# Side-chain substitutions in a minibinder against a DUF1828 protein

The target was a DUF1828 domain-containing protein from Secundilactobacillus, possibly a single domain of it.

Target sequence: MENLNARRDNIADNWLKFIGNNSSFIVVSENKLRVNTPFSDSFGDQISLMILLNDNVYTVTDQGYTLWNLQTHGVNLPDKKSQDFKNLTSILNKSNAELTDNNEVQVKGNQDELPQIINDLAQTLILISGLIYLA

Starting minibinder: MYRQELDLGPDPAHLGRVTLEQDRREAFLVLLRTGRRYHLTLDQAREAMRFPEHVVEVIRRAAR

Predicted complex (target, then binder):
Amino acid sequence: MENLNARRDNIADNWLKFIGNNSSFIVVSENKLRVNTPFSDSFGDQISLMILLNDNVYTVTDQGYTLWNLQTHGVNLPDKKSQDFKNLTSILNKSNAELTDNNEVQVKGNQDELPQIINDLAQTLILISGLIYLA
Amino acid sequence: MYRQELDLGPDPAHLGRVTLEQDRREAFLVLLRTGRRYHLTLDQAREAMRFPEHVVEVIRRAAR
Repeated sequence: MENLNARRDNIADNWLKFIGNNSSFIVVSENKLRVNTPFSDSFGDQISLMILLNDNVYTVTDQGYTLWNLQTHGVNLPDKKSQDFKNLTSILNKSNAELTDNNEVQVKGNQDELPQIINDLAQTLILISGLIYLA
Repeated sequence: MYRQELDLGPDPAHLGRVTLEQDRREAFLVLLRTGRRYHLTLDQAREAMRFPEHVVEVIRRAAR
């Protein structure tokens, strides 16, 4: 009788191949790398991140796309007393992500942390974009 | 008014610093050095925000 012990390696390999086949990494410049992830945000857009390298510190950022698109869809983020802003703040507080003065959602780390950072930031952006369902 | 400075990466067209400015009705790319403005459709603004490194191509299409 076949069981999951016999099927595990094939299932794992297929999952990892799917992730790889649906991701791309594109050098934009000597210190900038575009990452197209296999994940979609709540707008239905493929999540795309920029990795910036300065002085051995990596910054992974959405470059402001998510906040721009939320406001384009009517989410009231400029009003810091709004429920939309409170929900955004709650999501950011539960993550390692920060919001910059230039509306970027970003995380900093070293090279070994990048796989985890990319995965976690993508999940955070899914949650943030999900604010369109509460508006 | 939404305002976002865009990181173009390489700048072969020598645009300098570029911002996206947008309200409910209109979006523009603004070259900070000269003050020149390019009117964008919403789709063009989305492309510029998603892939700032493609802004030269966005400007070219907006000028058509």

All structures and binding outcomes here were predicted by computation, and none was measured in an assay.

## The first strand and its surroundings

In step 1, with Q4R/M49F introduced into the starting design, the predicted affinity fell sharply. Q4, on the binder's first strand, had hydrogen-bonded to the backbone of target Q63 and N102. M49, on its first helix, had rested against target G64, Y65 and W68. The variant could not be placed reliably on the target. Either larger side chain might have crowded the interface, but the pairing left the cause open.

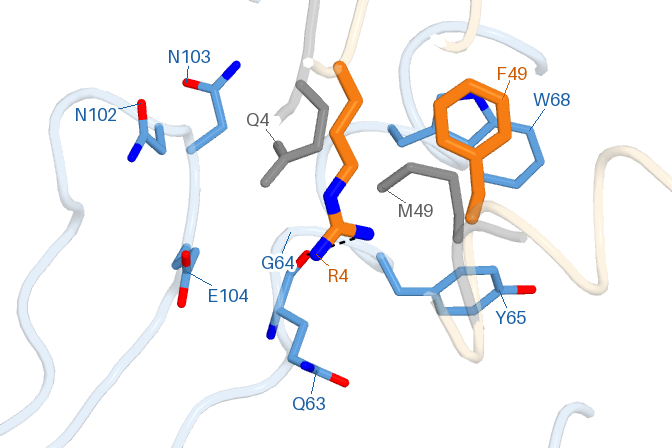
Q4R/M49F near target Q63, G64, Y65, W68 and N102, with old side chains in gray, new ones in orange and target residues in blue. The close-ups each come from a single predicted structure, whose polar contacts are dashed; the text counts only contacts that most of the models share.

In step 2, the Y2F variant was predicted to outperform the incumbent, still the starting design. Binder Y2, on the first strand, had lain against target W68, Q71 and N103 and hydrogen-bonded to the G64 backbone. Phenylalanine gave up that bond, kept the packing and also reached target L67. Nearby, the binder's R3 backbone and Q4 gained hydrogen bonds to target N103. Removing the hydroxyl probably let the ring and strand settle more closely. Y2F was carried forward.

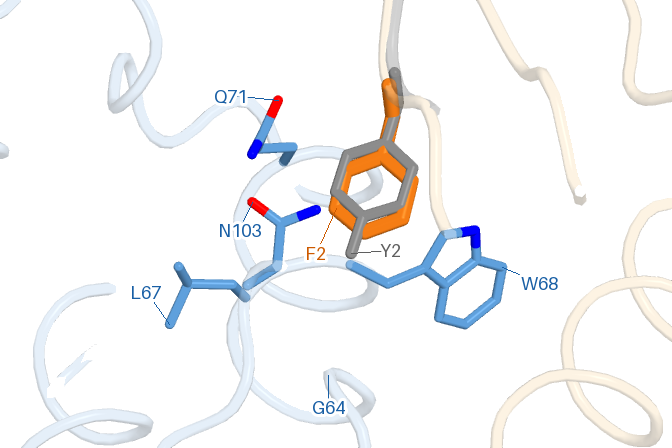
Y2F with target G64, L67, W68, Q71 and N103.

Step 3 introduced F2Y/L42F, and the computed consequence for complex formation was a loss. Tyrosine bonded to target G64 and N103 but left L67, while binder R3 and Q4 lost their bonds to N103, and Q4 its bond to Q63. On the binder's first helix, L42 had nestled against target W68 and T72, whereas phenylalanine only grazed W68. The larger side chain thus made less contact, though its share of the loss was unclear.

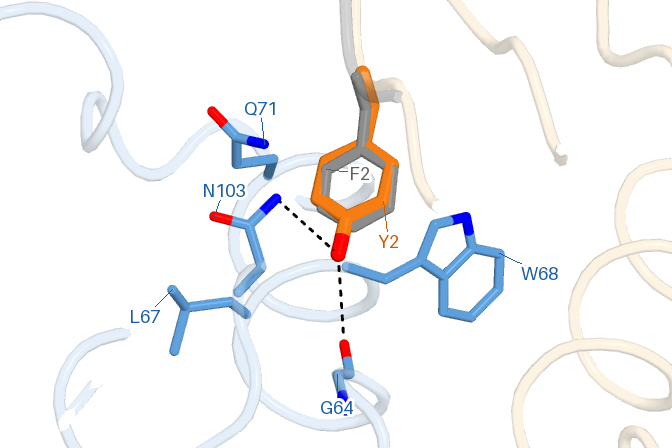
F2Y beside target G64, L67, W68, Q71 and N103.

In step 4, E5L appeared to impair predicted binding severely. Binder E5, on the first strand, had bonded to target N102 only through its backbone, yet the leucine variant yielded no trustworthy complex. Leucine has the same backbone groups, so the contacts did not explain this result.

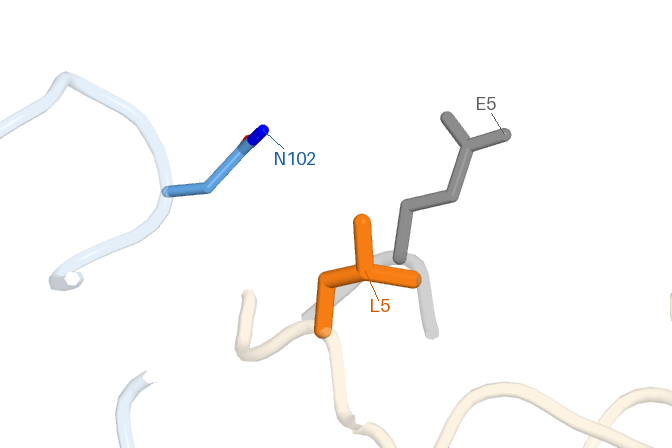
E5L next to target N102.

In step 5, with Q4A/L20V in place, the modelled binder fell far short of the incumbent. Alanine could not make the side-chain hydrogen bonds of binder Q4 to target Q63, N102 and N103, and merely brushed W68. Binder position 20, on the second strand, had only marginal contact with W68 as either leucine or valine. Binder F2 also shifted from target W68 and N103 toward T72. Losing the glutamine was the likelier cause, although neither substitution was tested alone.

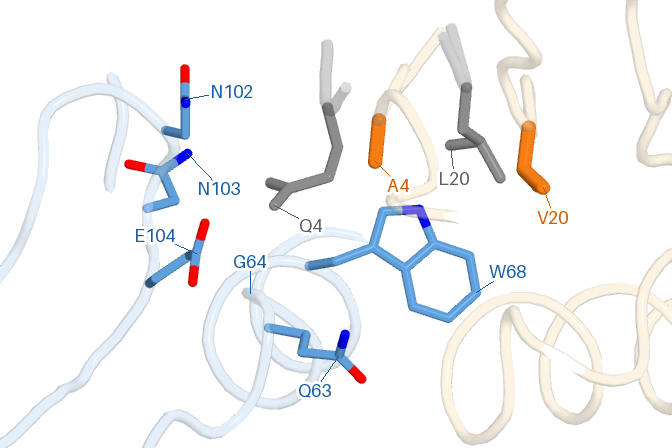
Q4A/L20V with target Q63, G64, W68, N102 and N103.

In step 6, interaction with the target was predicted to be favored under E5Q/P10S. Glutamine removed a negative charge at binder position 5 and preserved the backbone bond to target N102. In the following loop, serine gave up the proline's packing against target V28 and S29, keeping only a faint touch on S29, while the backbone of binder G9 gained a hydrogen bond to target K32. A freer loop or the change in charge could have helped. Both substitutions joined Y2F in the incumbent.

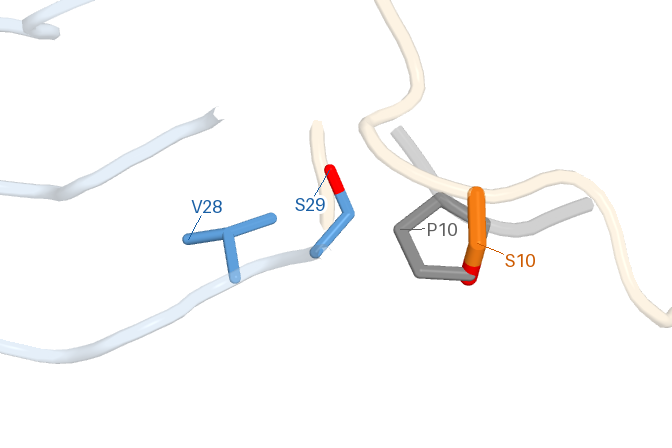
P10S beside target V28 and S29.

## The first helix and the contacts flanking it

In step 7, introducing R50L lowered the computed affinity steeply. Binder R50, on the first helix, had leaned on target Y65, hydrogen-bonded to the Q46 backbone and bonded to R34 through its own backbone. Leucine kept the Y65 contact and made a backbone bond to target Q63, but lost the links to Q46 and R34. Binder D7 and G9 also lost contacts with target K32, and L42 with T72. Hydrophobic packing alone seemed insufficient at position 50.

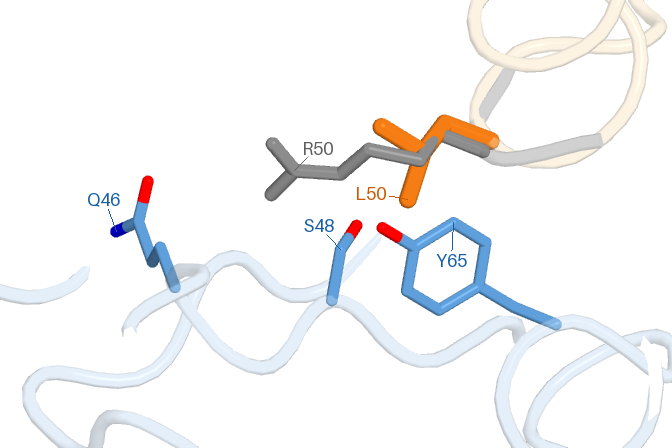
R50L with target Q46, S48 and Y65.

In step 8, the F2Y variant was predicted to underperform the incumbent. Tyrosine regained its bond to the target G64 backbone, at the cost of the L67 contact and the bonds from binder R3 and Q4 to target N103. This mirrored step 2 and suggested that F2Y alone could have accounted for step 3. A hydrogen bond can cost more than it returns if it displaces neighboring contacts.

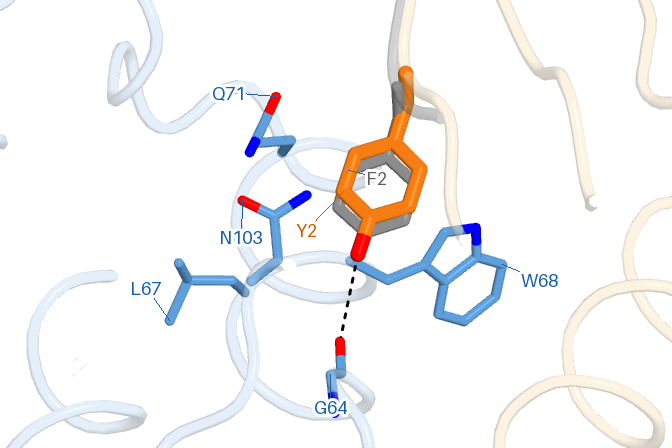
F2Y among target G64, L67, W68, Q71 and N103.

Step 9 brought D7G, and with it a large predicted loss in complex formation. Binder D7, in the loop after the first strand, had lain against target K32 and formed a salt bridge with it. With glycine, no dependable binding arrangement emerged. Removing the charge pair while making the loop more flexible probably undid an anchor.

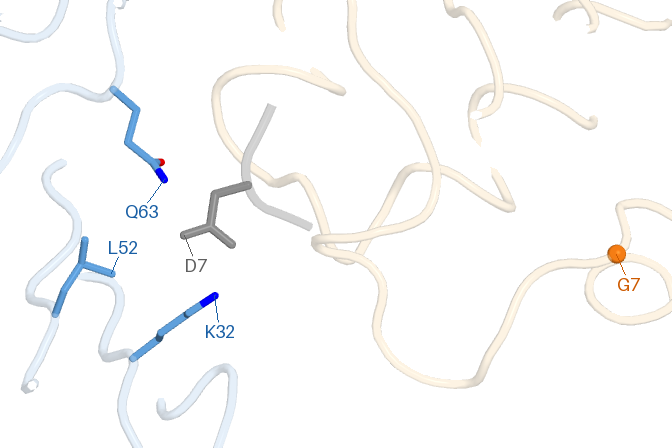
D7G laid onto the earlier design's pose, near target K32, L52 and Q63.

In step 10, M49E appeared to weaken modelled binding greatly. Binder M49 had fitted against target G64 and the aromatic rings of Y65 and W68, and the glutamate variant's position on the target was left uncertain. A carboxylate is costly to remove from water, and this largely nonpolar patch probably offered little compensation.

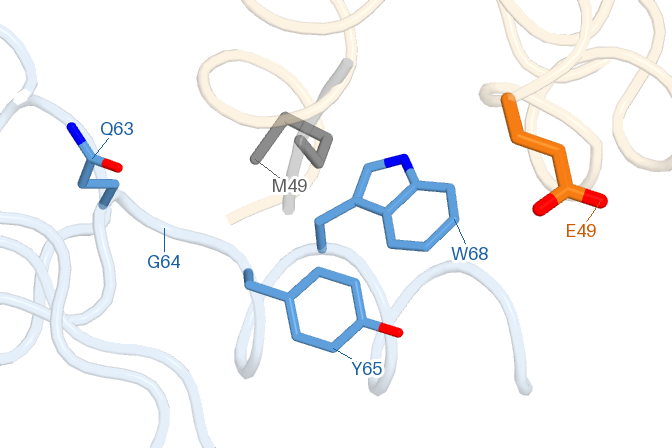
M49E overlaid on the earlier design's pose, with target Q63, G64, Y65 and W68.

In step 11, with R50H in place, the binder roughly matched the incumbent in predicted binding. Histidine kept both the contact with target Y65 and the hydrogen bond to the Q46 backbone, though not the backbone bond to R34. Binder F51 gained contact with target S48, while L42 lost T72. Set beside leucine, histidine suggested that bonding to Q46 mattered more than arginine's length or full charge. The incumbent retained R50.

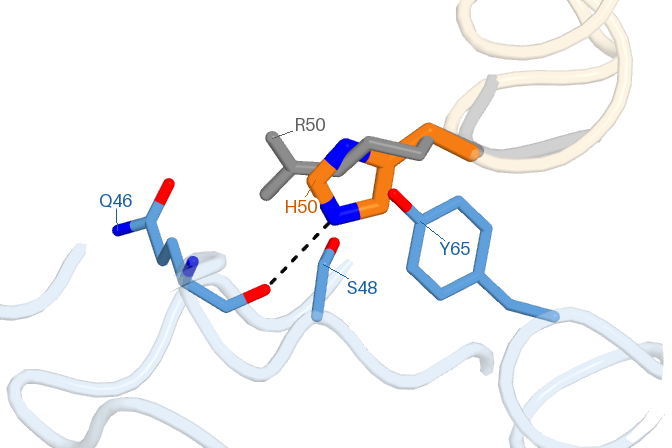
R50H with target Q46, S48 and Y65.

In step 12, the interaction was predicted to be strongly disfavored under Q22R. Binder Q22, on the second strand, had hydrogen-bonded to target W68 and T72. Arginine touched both but bonded to neither. Binder F2 lost contact with target L67 and N103, and R3 lost its bond to N103. New polar contacts, including a salt bridge from binder R46 to target D45, did not compensate. Glutamine's compact amide, able to both donate and accept hydrogen bonds, seemed better matched to this site.

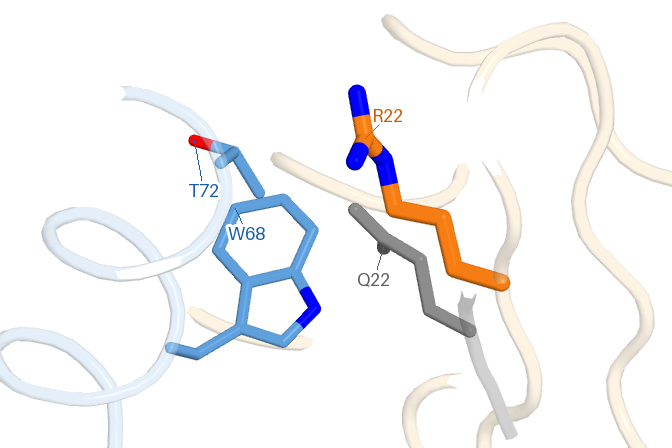
Q22R beside target W68 and T72.

In step 13, the expected affinity dropped markedly with Q5L/E53L. Binder Q5 had made the backbone bond to target N102, and E53, in the loop after the first helix, had touched target V28 and formed a salt bridge with R34. No convincing complex was obtained. Leucine could not supply that salt bridge, but it had already fared badly at position 5, so the effect of E53L remained unknown.

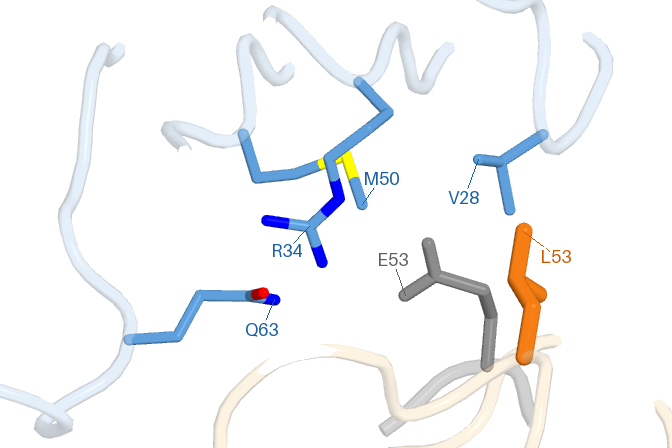
E53L superposed on the earlier design's pose, with target V28, R34, M50 and Q63.

In step 14, the M49Y variant trailed the incumbent by a wide margin in predicted binding. It could not be docked with any certainty, leaving no counterpart to methionine's contacts with target G64, Y65 and W68. Together with M49E, and consistent with the pair containing M49F, this suggested a need for a slender, flexible, nonpolar side chain.

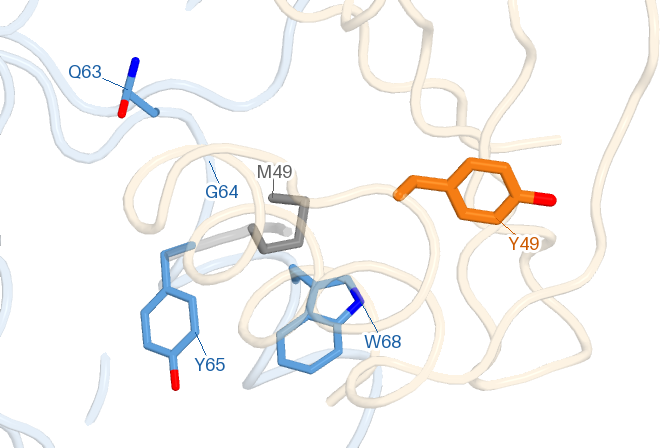
M49Y laid onto the earlier design's pose, beside target Q63, G64, Y65 and W68.

For L42R/R50W in step 15, the computed consequence was a heavy loss, with no reliable model of the complex. Arginine put a charge where binder L42 had met target W68 and T72. Tryptophan put a bulky ring where binder R50 had reached past target Y65 to Q46. Either could have disrupted the helix's fit.

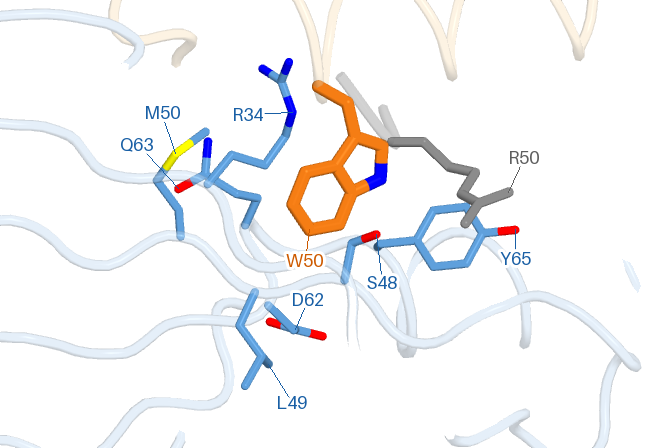
R50W with target R34, S48, M50, Q63 and Y65.

## The patch around target L67 and N103

In step 16, F2H/F51Q appeared to damage predicted binding badly. Binder F2 had sat against target L67, W68, Q71 and N103, and F51, in the loop after the first helix, against target R34. The variant's placement was unresolved. Both substitutions traded a nonpolar ring for a more polar group, and their effects could not be separated.

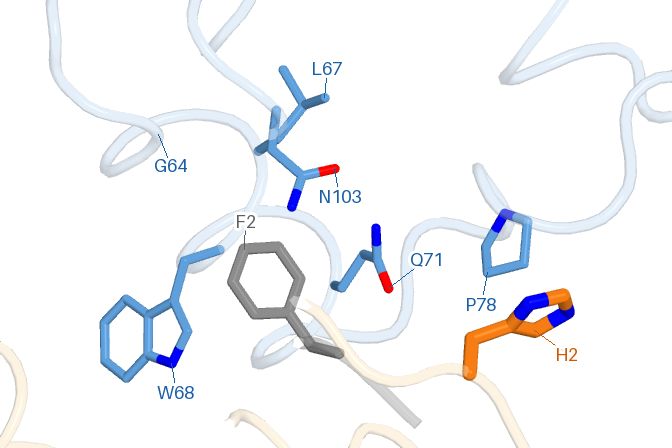
F2H overlaid on the earlier design's pose, among target G64, L67, W68, Q71 and N103.

In step 17, with F2R/F51Q in place, the binder was predicted to fall well below the incumbent, again without a credible bound arrangement. Arginine brought a charge to the patch at target L67 and W68. Because this step and the previous one shared F51Q, the loss of that ring against target R34 might have explained both.

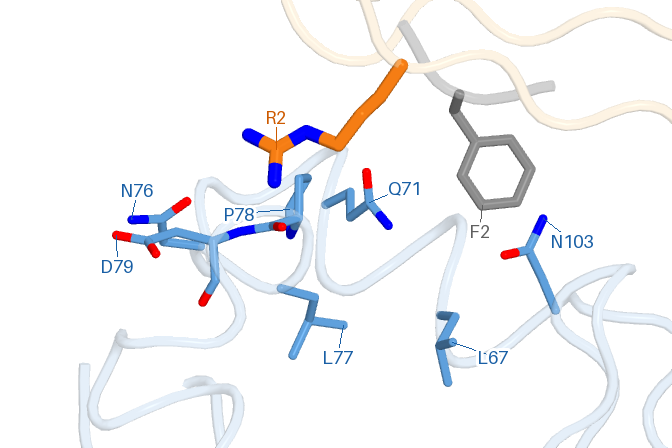
F2R superposed on the earlier design's pose, near target L67, Q71, P78 and N103.

In step 18, the modelled interaction was strongly disfavored under F2Y/Q5E. Tyrosine again bonded to target G64 and left L67, and binder R3 and Q4 lost their bonds to target N103. Glutamate kept the backbone bond to target N102. The loss exceeded that of F2Y alone, suggesting that glutamine was preferable at binder position 5, for reasons the contacts did not reveal.

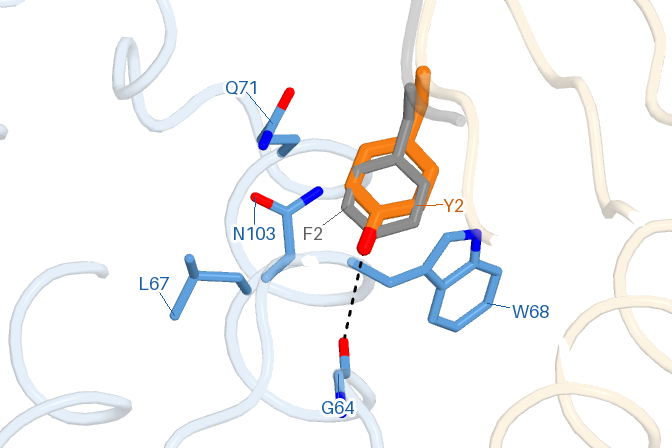
F2Y with target G64, L67, W68, Q71 and N103.

## The whole interface

The best design overall carried Y2F/E5Q/P10S. It was predicted to bind far better than the starting design, through a confidently modelled interface.

Final sequence: MFRQQLDLGSDPAHLGRVTLEQDRREAFLVLLRTGRRYHLTLDQAREAMRFPEHVVEVIRRAAR

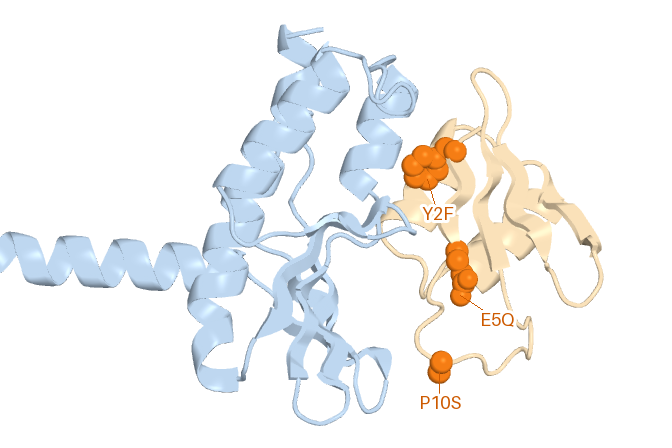
The whole final complex, with the target in pale blue, the binder in pale orange and the side chains that differ from the start as orange spheres.

Along the binder's first strand, the predictions favored phenylalanine at position 2 against target L67 and W68, Q4 bonding to target Q63, N102 and N103, and glutamine at position 5. Around target Y65 and W68, they favored flexible, nonpolar methionine at binder position 49, the amide of Q22, and a side chain at position 50 able to bond to target Q46, either arginine or histidine. Binder D7 was best kept paired with target K32. Binder L42 against target W68 and T72, and binder F51 and E53 against target R34, also carried the interface, but were changed only in pairs, so their requirements were less certain.

The predictions argued against tyrosine at binder position 2, leucine at 5 or 50, glycine at 7, arginine at 22, and a negative charge or bulky ring at 49.